Interviewer: The target ends in an isoleucine, and several side chains of the starting binder gather around it. What are the two proteins?

Designer: The target is a DUF1652 domain-containing protein from Pseudomonas, and the binder is a nanobody. All structures and binding effects here are computed predictions, not measurements.

Interviewer: The target sequence is: MFLSALELRNIIESSFLPKRCQCSLSPDLTMTVKVYADKQTDHVDLLVTGINAKRLTGSREINDLIAELRSDIQHRAEFRPLHLDRKAI

The starting nanobody, numbered sequentially along its chain, is: QVQLQESGGGLVQAGGSLRLSCAASGTIDYIYAMGWYRQAPGKERELVAGINRDGSINYADSVKSRFTISRDNAKNTVYLQMNSLKPEDTAVYYCAAQRRFSTGPDYWGQGTQVTVSS

Here is the predicted structure of the unmutated complex.
Amino acid sequence: MFLSALELRNIIESSFLPKRCQCSLSPDLTMTVKVYADKQTDHVDLLVTGINAKRLTGSREINDLIAELRSDIQHRAEFRPLHLDRKAI
Amino acid sequence: QVQLQESGGGLVQAGGSLRLSCAASGTIDYIYAMGWYRQAPGKERELVAGINRDGSINYADSVKSRFTISRDNAKNTVYLQMNSLKPEDTAVYYCAAQRRFSTGPDYWGQGTQVTVSS
Repeated sequence: MFLSALELRNIIESSFLPKRCQCSLSPDLTMTVKVYADKQTDHVDLLVTGINAKRLTGSREINDLIAELRSDIQHRAEFRPLHLDRKAI
Repeated sequence: QVQLQESGGGLVQAGGSLRLSCAASGTIDYIYAMGWYRQAPGKERELVAGINRDGSINYADSVKSRFTISRDNAKNTVYLQMNSLKPEDTAVYYCAAQRRFSTGPDYWGQGTQVTVSS
């Protein structure tokens, strides 16, 4: 299954409605997802950086990511600001 | 939110052994990989060993055959058995945990000092 960067971003952003969500994708396929809290102006519920979009190869993987991000919001997960320049495990 | 608790560090003479432990707690359902990094003074933090949920294991070349990583899934704990220790293994050892879709570790322990005297 093949998805463009725009299609991937649209799927992820729409998955958090009615909350606003901004999904960005860098040229190296590193993704950032920011989800806002609609109850208050511009408060951020979740900011996750360092998502490896290369591993989002189908709808199952995308749905698994969305479920993980929703769990982060529910548990008030800390921001993950940057992965340092280290090898993945 | 995931907490990683390391133990087992210390001082040991060259040729000796140590076993590090790292227990994970919290929202661990999304952790796909756990492992160990180390950082010596003035050097970059480097991957030492990692173990994925699918059972695959990765070692740094400098520790192959001497170090063994293992996992106890019932306790959500990973271990690093370090044998034939050398002075160049001296470092702060950090447990790390990585979620499935992350480009690198998401969670870190506080670090435990390993010192290998000659």

In the binder's CDR3, R100 forms a salt bridge with target D64 and a backbone hydrogen bond to target R55. What does R100D do to binding?

Designer: Binding is predicted to weaken, and no reliable pose emerges. Aspartate probably turns the attraction to D64 into repulsion. The starting design remains our template, the best so far.

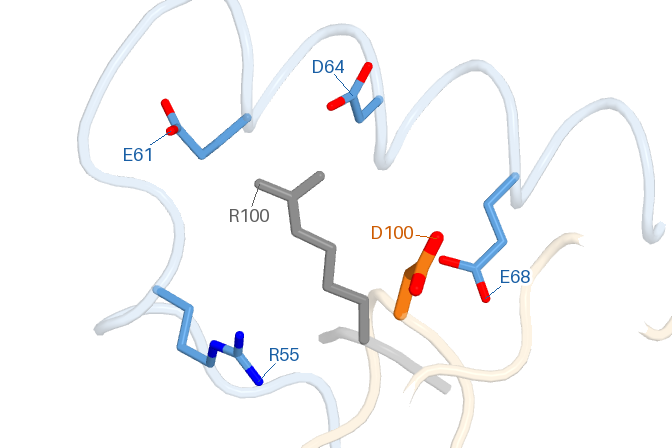
R100D overlaid on the template near target R55, E61, D64 and E68, with the old side chain gray, the new one orange and the target blue. These views use one predicted model apiece and draw its polar contacts as dashes; the description keeps to bonds found in a majority of the models.

Interviewer: Binder D29, in CDR1, has no steady target contact. Would D29K make the complex more or less stable?

Designer: Much more stable, by prediction, so this variant becomes the template. Lysine makes no steady contact either, so contacts don't explain the gain. A positive charge might suit the target's acidic helix from a distance.

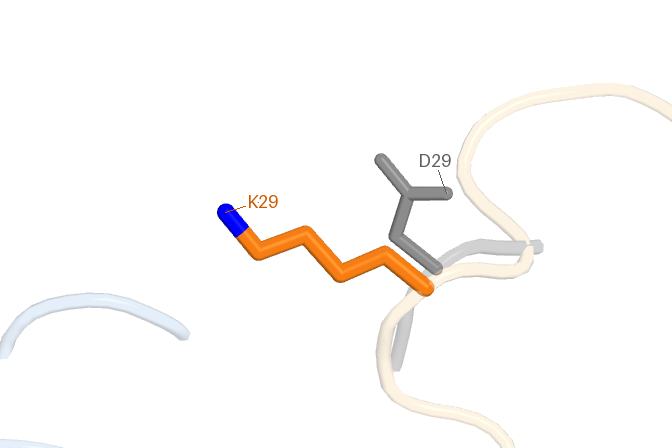
D29K, with no target residue close enough to draw.

Interviewer: Binder F101 lies against target R55, L56, E61, D64 and L65, and bonds backbone to backbone with N52. T103 hydrogen-bonds to target G50, and D106 grazes target R80. Would F101L, T103I and D106S together leave binding unaffected?

Designer: No, predicted binding drops sharply, with no dependable pose. Leucine may fill the ring's broad seat poorly, but any of the three could be responsible.

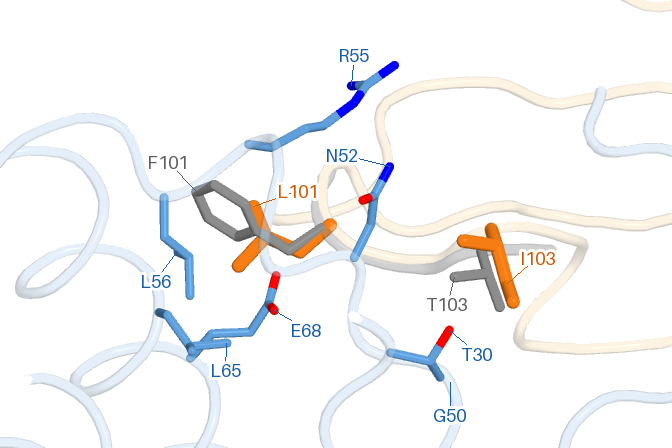
F101L and T103I overlaid on the template near target G50, N52, R55, L56 and L65.

Interviewer: Binder Y30 rests on target E68 and S71, while A97 and G104 brush target I89 and A88 respectively. Does combining Y30I, A97P and G104N reduce the hold?

Designer: Yes, the modelled hold is far weaker and the pose uncertain. Losing the ring could matter, as could restricting the CDR3 backbone by adding proline or removing glycine.

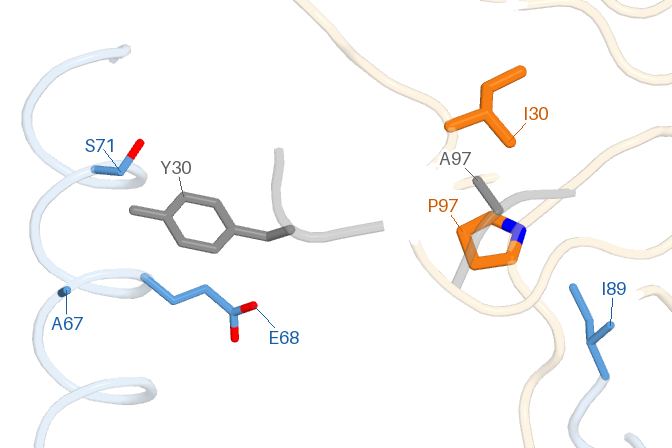
Y30I and A97P overlaid on the template near target A67, E68, S71 and I89.

Interviewer: Binder P105 packs against the terminal I89. What follows from P105V?

Designer: Predicted binding is about unchanged, and the template keeps proline. Valine only grazes target A88. Binder Y37 trades its I89 contact for a hydrogen bond to the A88 backbone, and binder Q1 reaches target A77, so gains and losses may cancel.

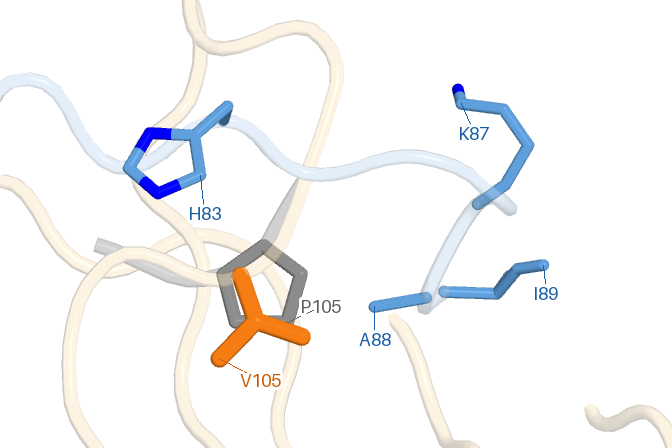
P105V beside target H83, K87, A88 and I89.

Interviewer: At the base of CDR3, A96 just reaches target I89. Is the complex more or less stable with A96L?

Designer: Far less stable in the prediction, which finds no convincing pose. Leucine probably crowds the space that receives the target's last residue.

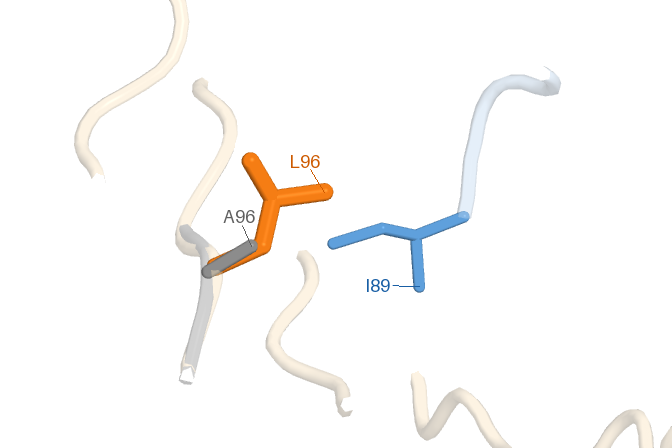
A96L overlaid on the template beside target I89.

Interviewer: Binder G104 lightly touches target A88. Would G104E leave binding as it is?

Designer: No, computed binding falls steeply, and the pose is unreliable. This version of the loop may need glycine's flexibility or small size.

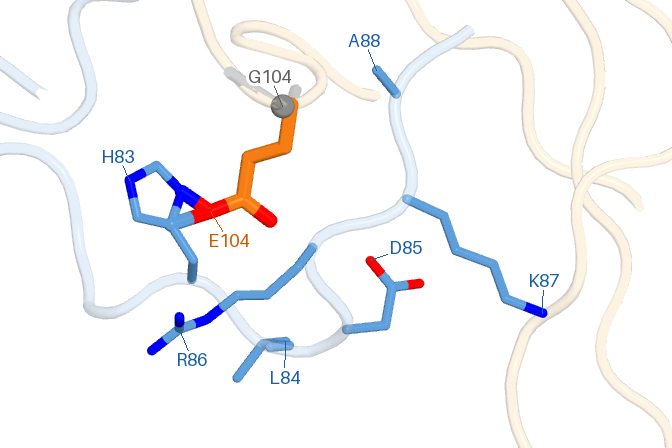
G104E beside target H83 through A88.

Interviewer: Binder Y30 sits on target E68 and S71. T103 touches target G50 and N52, bonding to G50 through both backbone and side chain. Does Y30F with T103V loosen the hold?

Designer: No, the predicted hold is firmer, and both enter the template. F30 adds target A67 to its contacts, V103 keeps the backbone bond and packing, and binder Q1 meets target A77. Each replacement preserves shape while shedding a hydroxyl, which may favor nonpolar packing, though neither can be credited separately.

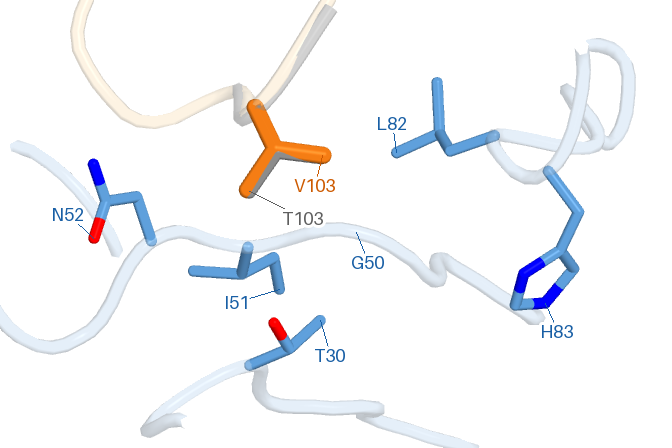
T103V beside target T30, G50, I51 and N52.

Interviewer: Binder F30 now covers target A67, E68 and S71, S102 skims target G50 and N52, and D106 has no steady partner. What is the consequence of F30L, S102P and D106T?

Designer: Much weaker predicted binding, without a trustworthy pose. Leucine offers less flat surface, and proline could distort the backbone between the bonds made by F101 and V103. Their shares can't be separated.

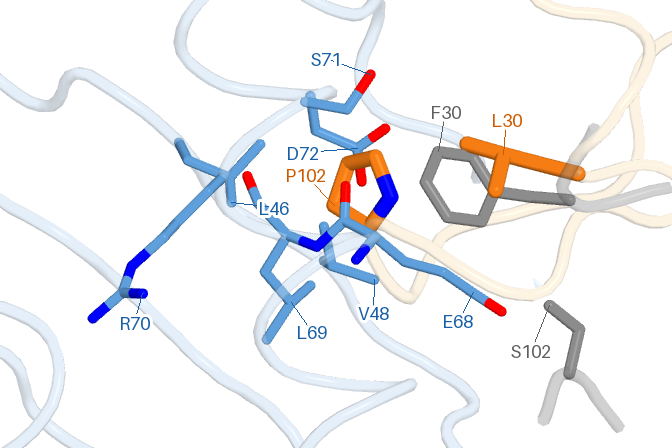
F30L and S102P overlaid on the template near target V48, E68, S71 and D72.

Interviewer: In this template, G104 grazes target L82 and A88. Does G104E make this complex more or less stable?

Designer: Less stable, as modelled, so glycine stays. Glutamate does pack against target L82 and H83 and bond to the H83 backbone, but binder R99 comes near the like-charged target R80. The new contacts may not repay that repulsion or strain in the loop.

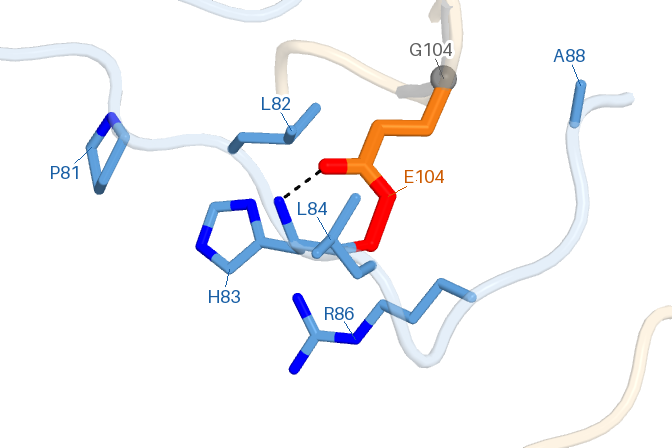
G104E beside target P81, L82, H83, R86 and A88.

Interviewer: Binder R99 forms salt bridges with target E68 and D72. Is binding indifferent to R99Q?

Designer: No, it is predicted to drop heavily, leaving no credible pose. Glutamine can hydrogen-bond but has no charge, and these two helix carboxylates seem to need one.

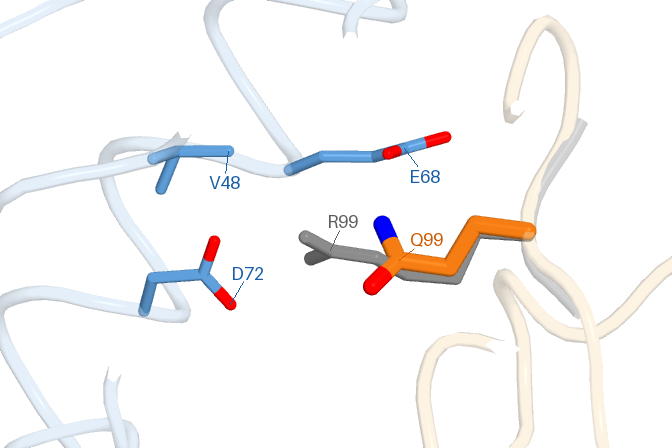
R99Q overlaid on the template near target V48, E68 and D72.

Interviewer: Binder G35 brushes target I89, P105 packs against it, and F101 sits by target L56 and L65. Do G35V, F101Q and P105V reduce the hold?

Designer: Yes, greatly, in the prediction, and the pose is unresolved. P105V alone was tolerated earlier, so suspicion falls on extra bulk near I89 or a polar amide against the leucines.

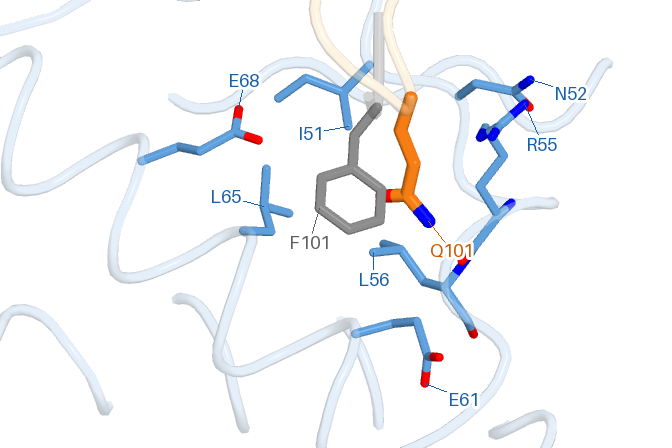
F101Q overlaid on the template near target N52, R55, L56, E61 and L65.

Interviewer: Binder Y32, in CDR1, has no steady target contact. What effect does Y32D have?

Designer: Binding is predicted to strengthen, and the variant becomes the template. Aspartate forms a salt bridge with target R55. That is the likely gain, perhaps also because it offsets the repulsion between R55 and binder R100. The gain comes despite binder R99 approaching target R80.

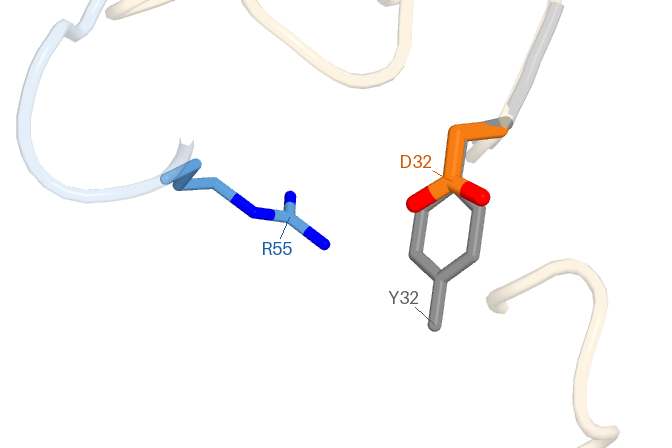
Y32D beside target R55.

Interviewer: Binder I28 has no steady contact, G104 skims target H83 and A88, and P105 lies on target I89. With I28T, G104E and P105V, is the complex more or less stable?

Designer: More stable, by prediction, and all three join the template. T28 still has no steady partner. E104 packs against target L82, H83 and R86 and hydrogen-bonds to the H83 backbone and side chain. V105 touches target A88 and I89 and bonds backbone to backbone with K87. In the binder's framework, Y37 shifts to A88, R45 bonds to K87, and L47 lets go of I89.

Neither G104E nor P105V helped alone in earlier templates, so they may cooperate: valine supplies a backbone NH that proline lacks, and could reseat the target's tail in a way that suits glutamate. I28T or the altered template might also contribute.

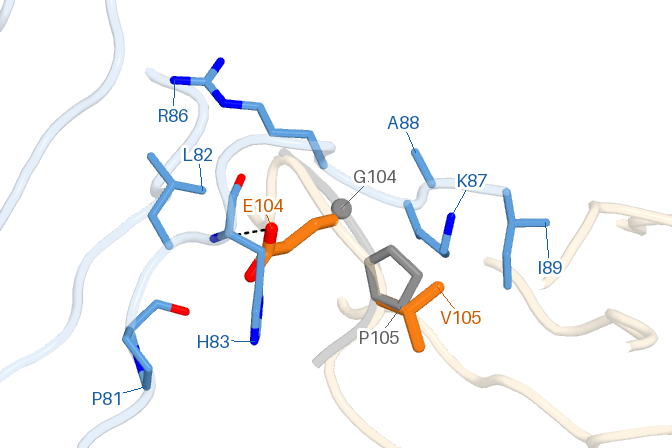
G104E and P105V beside target L82, H83, R86, K87, A88 and I89.

Interviewer: Binder R100 now bridges to both target E61 and D64, beside target R55. Would R100Y leave binding unaffected?

Designer: No, predicted binding drops. Tyrosine keeps the backbone bond to R55 and packs against it, but both salt bridges go, as does the packing of binder F30 on A67 and R99 on E68. Together with R100D, this suggests the positive charge is worth having even next to R55.

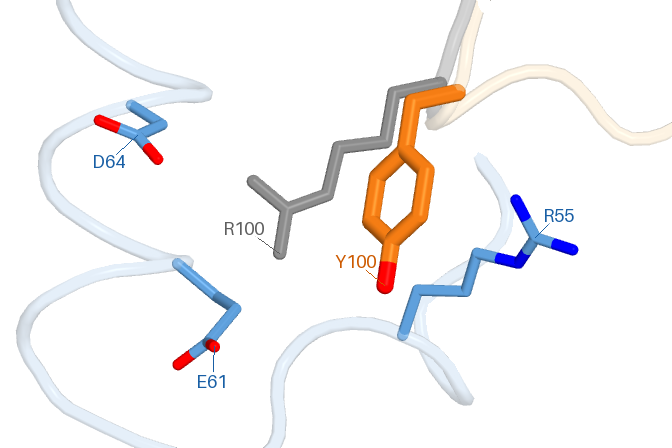
R100Y beside target R55, E61 and D64.

Interviewer: Binder F30 lies on target A67, E68 and S71, and V105 runs along target K87, A88 and I89. Do F30N and V105E weaken the hold?

Designer: Yes, the computed hold is far weaker, with no settled pose. Both put polar groups where nonpolar side chains were packed, and either could be the cause.

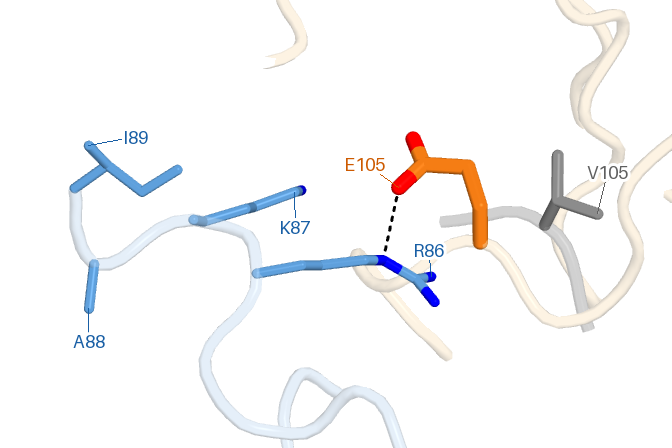
V105E overlaid on the template near target R86, K87, A88 and I89.

Interviewer: Which design comes out best overall?

Designer: The one carrying I28T, D29K, Y30F, Y32D, T103V, G104E and P105V. It is predicted to bind far better than the start, with a confidently modelled interface.

Its sequence is: QVQLQESGGGLVQAGGSLRLSCAASGTTKFIDAMGWYRQAPGKERELVAGINRDGSINYADSVKSRFTISRDNAKNTVYLQMNSLKPEDTAVYYCAAQRRFSVEVDYWGQGTQVTVSS

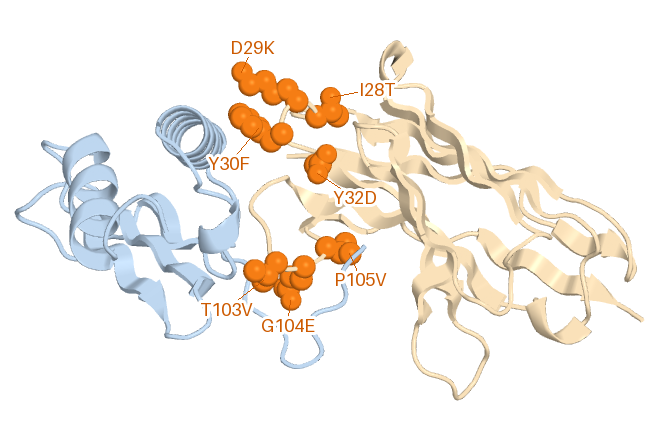
The final complex, with the target pale blue, the binder pale orange and the changed side chains as orange spheres.

Interviewer: So what does this target want from a binder?

Designer: The predictions favor arginines at binder positions 99 and 100, facing target E68 and D72, and E61 and D64. They also favor aspartate at 32 for target R55, and lysine at 29, for reasons the contacts leave open. Aromatic rings at 30 and 101 appear to suit the helical surface, although both were only replaced alongside other residues. Valine at 103 keeps the backbone bond to target G50, while glutamate at 104 with valine at 105 engages the tail from L82 to I89.

They disfavor removing either arginine's charge, adding bulk at 96 beside the terminal isoleucine, and placing glutamate at 104 while proline remains at 105. Less certainly, they argue against new prolines in CDR3 and polar side chains at 30, 101 or 105.